Target, phosphoglycolate phosphatase from Hyphomicrobiales: MPSTLVIFDLDGTLVDTAPDLIESLNHAIEAAELPPFSLEQVNILVGRGVRVMIERAFAFHQKPLDPEMFELCFNRFTEHYIANMPGQSKPYPGIEAALDRLEAAGFDLAVCTNKRDELTDRLLSGLALKNRFRTIIGGDFPNRKPDPRHILATIEKAGATKENSVMIGDSSNDIGAAKSAGVATIAVSFGYTDKPVREYGPDRIIDHYDELTVDLINRLIG

Starting design, a 66-residue minibinder: MKLTREEIEVELFEKVKEYLKREGKAAFASKDARMKLFVYIQDTLADLIAANGINEEFERNKEYDV

Computed backbone of the complex, before any changes:
């Protein structure tokens, strides 16, 4: 019988990366003389990748964004972000204790993220979390979330089944991909989406990782 | 069952209507609140399109992820 597999998204689920994303955005948009954003504005900026983040920054200030300026901001963002990793990024409260509980119950752990493979490796290694996960499939995967094949590939590589797997995420990419794959879903309410996570139709919602228990997972899959 | 274009438009309208009913005048009270409304509409439409097999926006943004 395959072990239970618990699959996590990275940004906004395992690790709060928003402070670093906002700082790199602010560095990037200095090239356009735009005022900086605060961390309190994360929900109108973060969650759909750097292109969307830059577009939203310009839209917020009602400033046109031509392709040349976009590429300049993107290059400035990327150079700053990579140069400062892992920066201020921190695991969300309670995650390490939750991982300990799941490991003690004999569950396997995986990461399925749209974050590029090199950056995923750098972040998880820098936070001493990489070795907790049997399988990591990052954003270099050709059919990444919301495509269900991203989650199905993670399950296959881990030697698990979709019936014994749970996807934990903070966004429609996570919940949508998992539902399309026929995989049970837990949404975290503390991530980066501006929509209430119940709108994605997850099987369960948690507000803190102390709520992520073996019993919760067993009731969900079992 | 995949939604037609017209059904997506209706669903978007209903979700935005529910958002505005829930938030009331607060949805318009500040620049941040108005941006949140814009983001809600944008994200809801993107999600409806993706759920119904049109995922071109996610593919176009793939090379810009970090």
């Amino acid at each position: 019988m395959p072990s239970t597999l618990v699959i996590f998204d990275l940004d906004g689920t395992l690790v709060d990366t928003a402070p670093d994303l906002i700082e790199s955005l602010n560095h990037a948009i200095e090239a356009a003389e735009l005022p900086p954003f605060s961390l309190e504005q994360v929900n109108i900026l973060v969650g759909r990748g750097v292109r969307v983040m830059i577009e939203r920054a310009f839209a917020f200030h009602q400033k046109p964004l031509d392709p040349e300026m976009f590429e300049l901001c993107f290059n400035r963002f990327t150079e700053h972000y990579i140069a400062n990793m892992p920066g201020q990024s921190k695991p969300y409260p309670g995650i390490e204790a939750a991982l300990d509980r799941l490991e003690a119950a004999g569950f396997d752990l995986a990461v399925c993220t749209n974050k590029r493979d090199e950056l995923t490796d750098r972040l998880l290694s820098g936070l001493a979390l990489k070795n907790r996960f049997r399988t990591i499939i990052g954003g270099d995967f050709p059919n990444r979330k919301p495509d269900p094949r991203h989650i199905l590939a993670t399950i296959e590589k881990a030697g698990a089944t979709k019936e014994n797997s749970v996807m934990i995420g903070d966004s429609s990419n996570d919940i949508g991909a998992a539902k399309s794959a026929g995989v049970a879903t837990i949404a975290v309410s503390f991530g980066y989406t501006d929509k209430p996570v119940r709108e994605y139709g997850p099987d369960r919602i948690i507000d803190h990782y102390d709520e992520l228990t073996v019993d919760l997972i067993n009731r969900l899959i079992g | 069952m995949k939604l037609t274009r017209e059904e997506i438009e209706v669903e978007l309208f209903e979700k935005v209507k529910e958002y505005l009913k829930r938030e009331g005048k607060a949805a318009f009270a500040s620049k941040d609140a108005r941006m949140k409304l814009f983001v809600y509409i944008q994200d809801t439409l993107a999600d409806l399109i993706a759920a119904n097999g049109i995922n071109e926006e996610f593919e176009r943004n793939k090379e810009y992820d970090v």

The site combines nonpolar patches with a strongly basic surface. The binder's third helix runs from target I44 and F60 past target R56, R48 and K195. Its fourth helix lies by target R51, R144 and P146, and its tail ends in a pocket lined by target V50, F74, F77, Y81 and L119. All structures and outcomes here are computed by a structure prediction model rather than measured, and real binding may differ. Changes always refer to binder residues, and each variant is compared with the parent, the best design so far.

Variant D32N/D43Y/E63I is predicted to impair binding. In the parent, binder D43 on the third helix forms salt bridges with target R48 and R56, binder D32 hydrogen-bonds to target Q41, and the backbone of binder E63 bonds to target R116. The variant cannot be placed reliably on the target. A bulky tyrosine may fit poorly between the arginines, but the three changes cannot be separated.

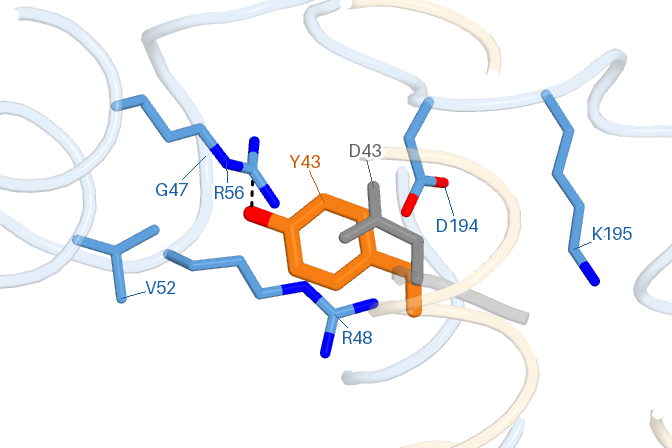
D43Y near target R48, R56, D194 and K195, with the old side chain in gray, the new one in orange and target residues in blue. The close-ups each come from a single predicted structure, whose polar contacts are dashed; the text goes by what most predictions agree on, which may be fewer bonds.

With K62R, predicted binding is essentially unchanged. The lysine on the fourth helix hydrogen-bonds to the backbone of target P142. Arginine, with its broader set of donors, also reaches the backbone of target G139, D140 and F141. It remains beside the like charge of target R144, and the added bonds bring no clear benefit. The parent stays.

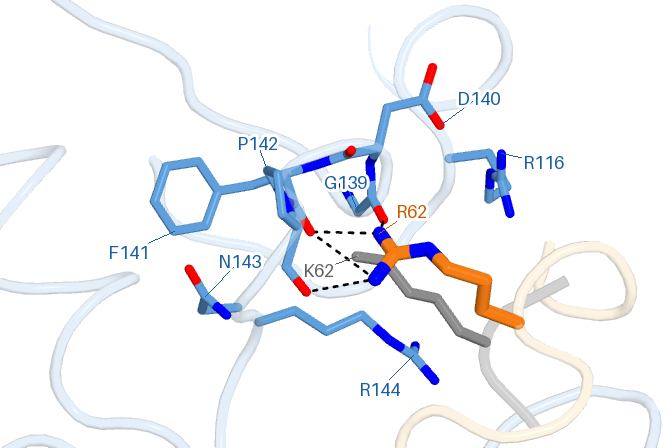
K62R beside the target stretch from G139 to R144.

D47A/K62R/V66A is expected to reduce affinity sharply. Binder D47 on the third helix pairs with target R48 and K195 and hydrogen-bonds to target S172, while binder V66 occupies the nonpolar pocket. Alanine offers neither the charge nor the bulk, and no dependable complex emerges. Since K62R alone is neutral, one or both truncations are the likely cause.

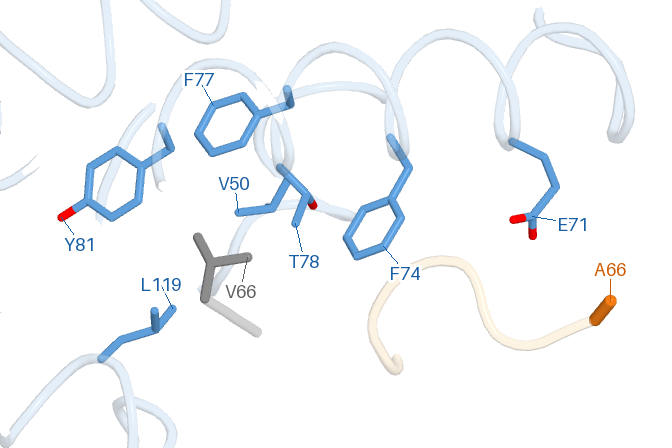
V66A, laid onto the parent's pose, among target V50, F74, F77, Y81 and L119.

For K31R/K36S/Q42R, all on the third helix, predicted binding is greatly reduced. In the parent, binder K31 rests against target F60, binder K36 against target I44 and D194, and binder Q42 hydrogen-bonds to target R56. The variant's position is uncertain. An arginine at 42 plausibly repels target R56, and the short serine may give up useful packing.

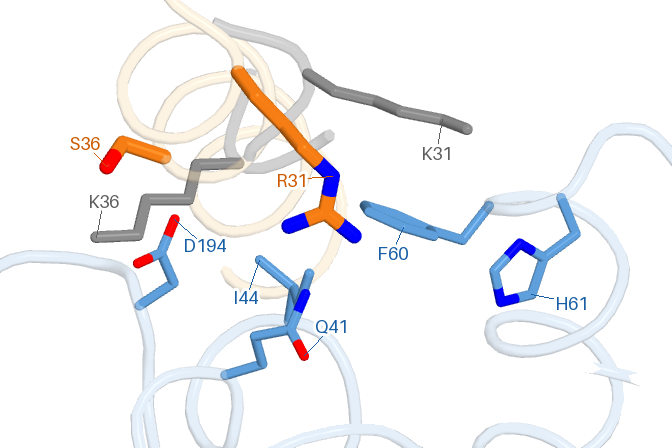
K36S and K31R, laid onto the parent's pose, near target I44, F60 and D194.

T44A/D65Y/V66I is predicted to impair binding. Binder T44 only grazes target K195, whereas binder D65 in the tail forms a salt bridge with target R144. Tyrosine cannot keep that charge pair, which seems a larger disturbance than adding one carbon to the valine in the pocket. With no trustworthy placement of the variant, this remains an inference.

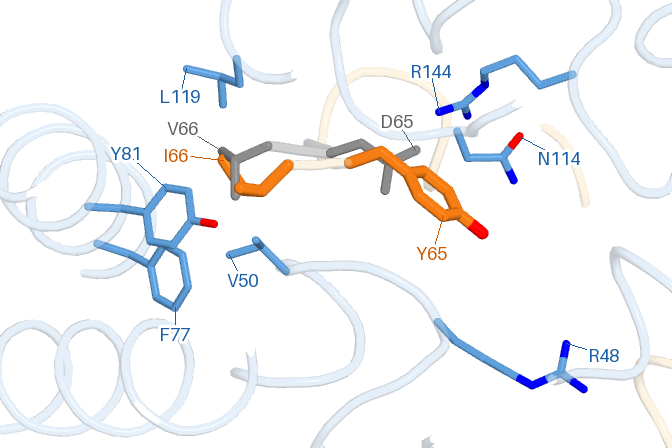
V66I and D65Y with target V50, F77, Y81, L119 and R144.

D47N/R60M/Y64H is expected to reduce affinity, and its binding mode is unresolved. Methionine removes a positive charge near target R51, but asparagine gives up the charge that binder D47 presents to target R48 and K195. Histidine also shrinks binder Y64, which lies against target R51, F70 and F74 and hydrogen-bonds to target E71. Any of these could contribute.

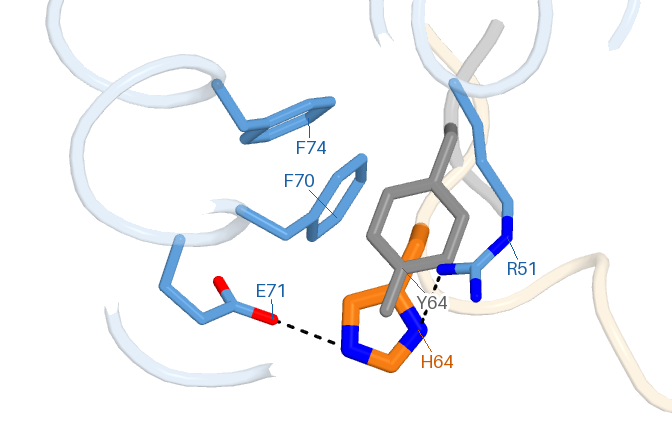
Y64H among target R51, F70, E71 and F74.

F58L leaves predicted binding about the same. On the fourth helix, leucine sits against target P146 just as phenylalanine does. This nonpolar contact apparently has no need of an aromatic ring. The change is not kept.

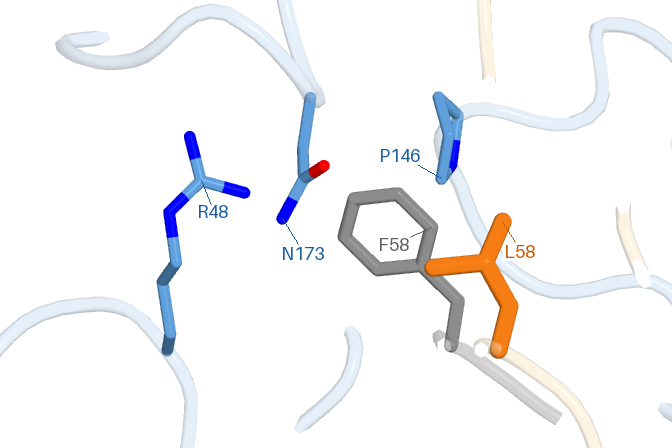
F58L near target R48, P146 and N173.

M35D/D43Q/V66Y is predicted to impair binding severely. Binder M35 on the third helix nestles among target I44, R56 and F60, a largely nonpolar setting that probably suits aspartate poorly. Glutamine removes the charge of binder D43, and tyrosine may overfill the pocket around binder V66. The model finds no convincing arrangement in which to check these ideas.

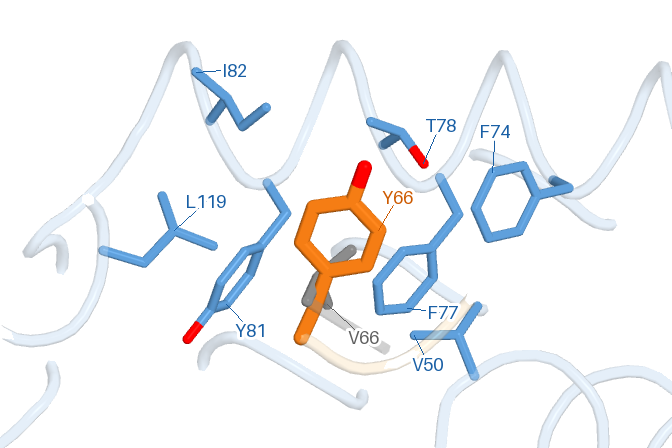
V66Y with target V50, F74, F77, Y81 and L119.

With K15M, expected affinity hardly moves. Binder K15 on the first helix has no lasting contact with the target, and methionine merely brushes target K195 and E199. The position appears peripheral, and the parent is retained.

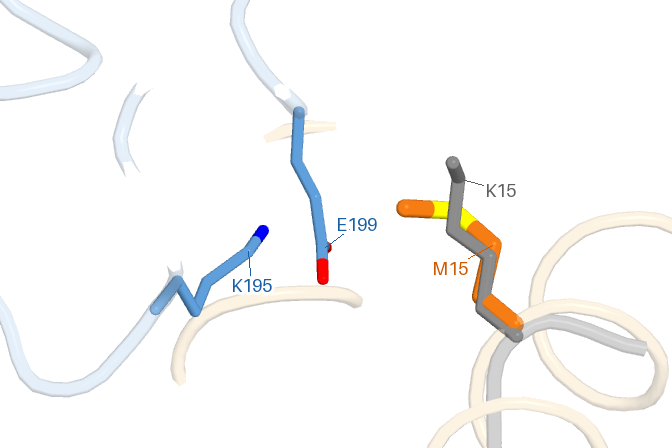
K15M near target K195 and E199.

Predicted binding is about unchanged for E14Q/N61D/V66I. Binder position 14 stays clear of the target. Binder D61 still leans on target R51 but lacks the asparagine's hydrogen bond. Binder I66 sits in the pocket, gaining a backbone bond to target R116 and losing contact with target F74, while binder F58 leaves target P146. Gains and losses may cancel, and the starting design remains the parent.

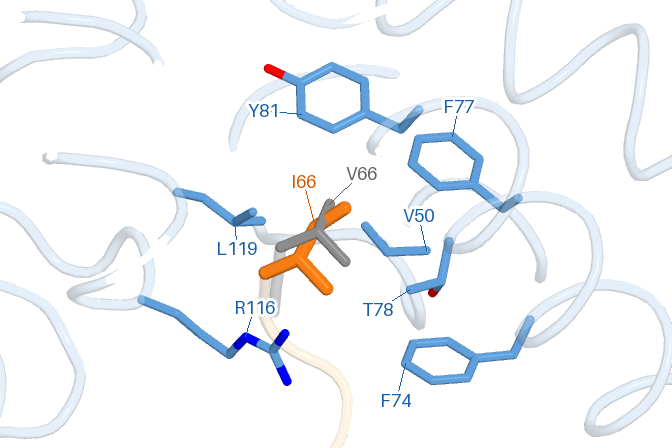
V66I among target V50, F74, F77, Y81, R116 and L119.

Q42E/D43N/K62R is expected to enhance affinity. Binder E42 turns a hydrogen bond with target R56 into a salt bridge. Binder N43 gives up the aspartate's salt bridges, but stays against target R48 and hydrogen-bonds to target R56 and D194. Binder R62 again engages the target backbone from G139 to P142, and binder T44 gains a hydrogen bond to target K195. As K62R alone is neutral, moving the negative charge from 43 to 42 is a plausible source of the gain: an amide can partner both a basic and an acidic neighbour. This variant becomes the parent.

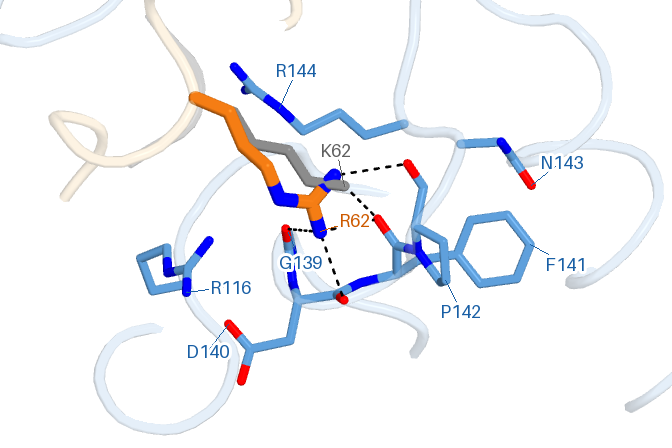
K62R with target G139, D140, F141, P142 and R144.

M35Y is predicted to impair binding. The flexible methionine fits against target I44, R56 and F60, whereas with tyrosine the binder has no well-defined position. This single change suggests that the patch accommodates a pliable nonpolar chain better than a rigid ring with a polar tip.

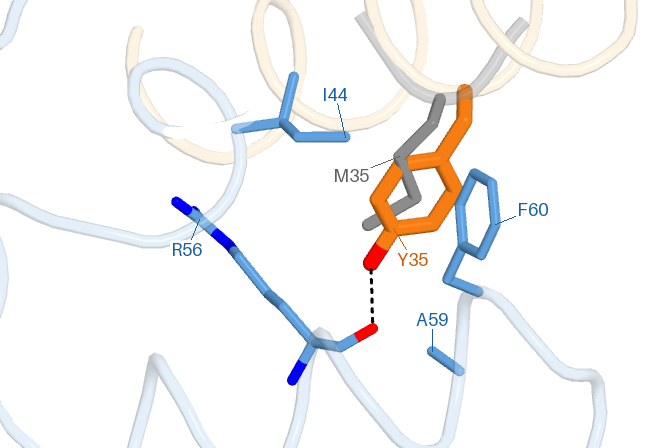
M35Y beside target I44, R56, A59 and F60.

With E42D, predicted binding is reduced. Both acids form a salt bridge with target R56, so the contacts alone do not explain the difference. The longer glutamate may reach the arginine with better geometry.

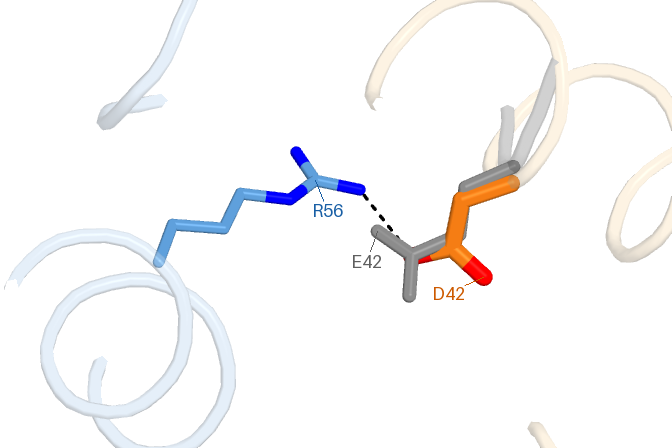
E42D facing target R56.

I49K is predicted to improve binding substantially. Neither residue at this third-helix position makes a persistent target contact, so there is no direct explanation. Elsewhere, the backbones of binder R60 and Y64 gain hydrogen bonds to target R51, and that of binder V66 bonds to target R116, while binder Y40 loses its bond to target E199. Lysine may act indirectly, altering how the fourth helix and tail settle. The change is carried into the new parent.

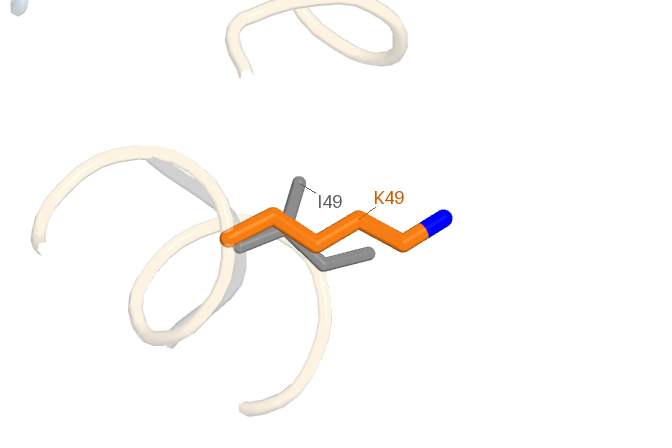
I49K on the binder, with no target residue close enough to be drawn.

V39I/E59Q/Y64K is expected to reduce affinity markedly. Binder I39 keeps the valine's contacts with target I44 and R56, and binder position 59 remains off the interface. Binder K64 still touches target R51, F70 and F74 and forms a salt bridge with target E71. However, the backbone bonds from binder positions 60 and 64 to target R51 disappear, as does the bond from binder R62 to target F141. A flat ring probably fills this partly aromatic site better than lysine, though that change is not isolated.

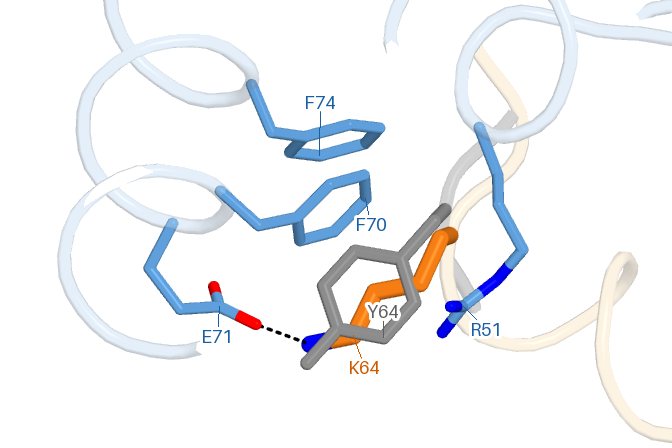
Y64K among target R51, F70, E71 and F74.

For E42L/R60W/R62Q, predicted binding is strongly reduced. Leucine loses the salt bridge to target R56 and scarcely reaches it. Tryptophan stays against target R51 but lacks both the backbone bond to it and the salt bridge that binder R60 makes with target E55 in this parent. Glutamine trades bonds to target F141 and P142 for a backbone bond to target R144. The tail also loses its backbone bonds to target R51 and R116. Lost charge pairs and a looser tail may both matter.

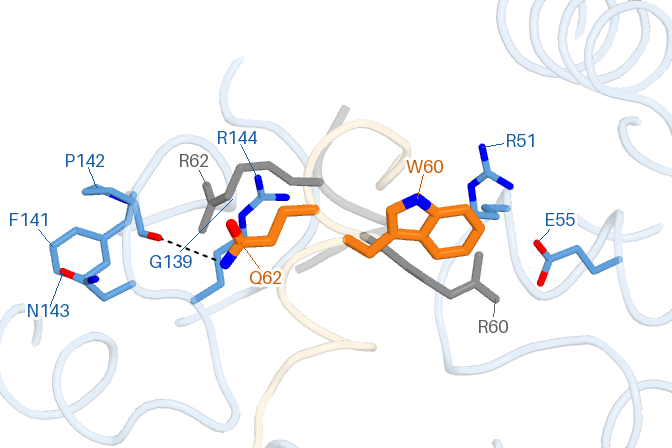
R62Q and R60W near target R51, E55, P142 and R144.

D32L/R62K/V66I is predicted to improve binding. Binder D32 only skims target Q41 and F60, whereas leucine settles against the nonpolar target I44. Binder K62 keeps a bond to the backbone of target P142 and no longer crowds target R144. Binder I66 adds target F74 to its pocket contacts, and binder Y40 regains its bond to target E199. Fuller nonpolar packing may explain the gain, although no single change can be credited. All three are kept.

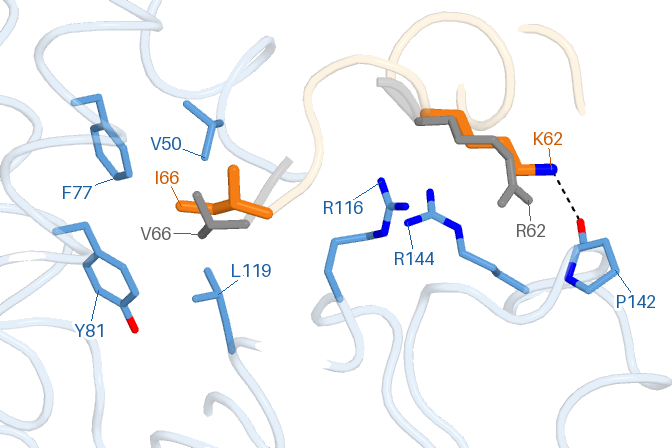
V66I and R62K with target V50, F77, Y81, L119, P142 and R144.

V39D/K62Q/D65W is expected to reduce affinity greatly, and no reliable complex is obtained. Aspartate puts a charge where binder V39 lies against target I44 and R56. Glutamine replaces the lysine bonded to target P142, and tryptophan removes the salt bridge from binder D65 to target R144. Lost packing at 39 and lost charge at 65 are both reasonable suspects.

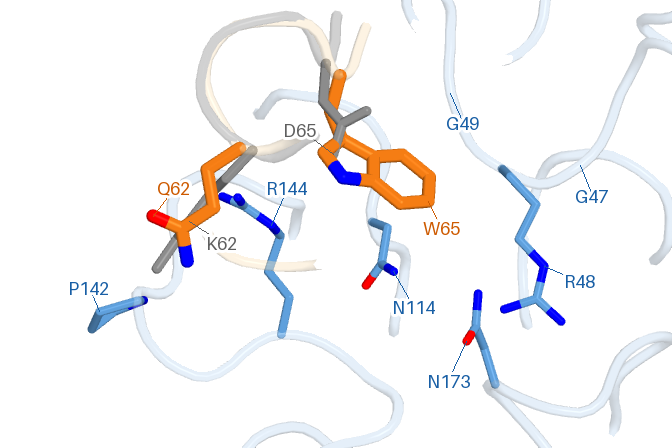
D65W and K62Q near target R48, P142 and R144.

The best design overall carries D32L/Q42E/D43N/I49K/V66I, with binder position 62 back at its original lysine. Its predicted binding is much improved over the start, and its interface is modelled with confidence.

Final design: MKLTREEIEVELFEKVKEYLKREGKAAFASKLARMKLFVYIENTLADLKAANGINEEFERNKEYDI

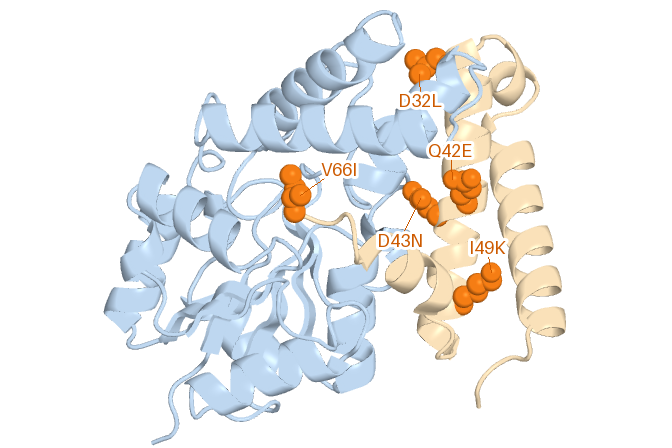
The final complex, with the target in pale blue, the binder in pale orange and side chains that differ from the start as orange spheres.

Against this target, the predictions favor nonpolar anchors joined by polar groups matched to the basic surface. Binder L32, M35 and V39 cover the patch around target I44. Binder E42 pairs with target R56, binder N43 links target R56 and D194, and binder D47 pairs with target R48 and K195. In the tail, they favor tyrosine at 64 beside target F70 and F74, an acid at 65 for target R144, and a medium-sized branched side chain at 66 for the pocket. Lysine is preferred to isoleucine at binder position 49 despite making no steady contact, while 58 tolerates leucine and 62 takes lysine or arginine.

Single changes argue against tyrosine at binder position 35 and the shorter acid at 42. With less certainty, because the changes come in groups, the predictions also disfavor acids at 35 or 39, arginine or leucine at 42, loss of the acids at 47 or 65, replacement of R60 or Y64, and a very small or very large residue at 66.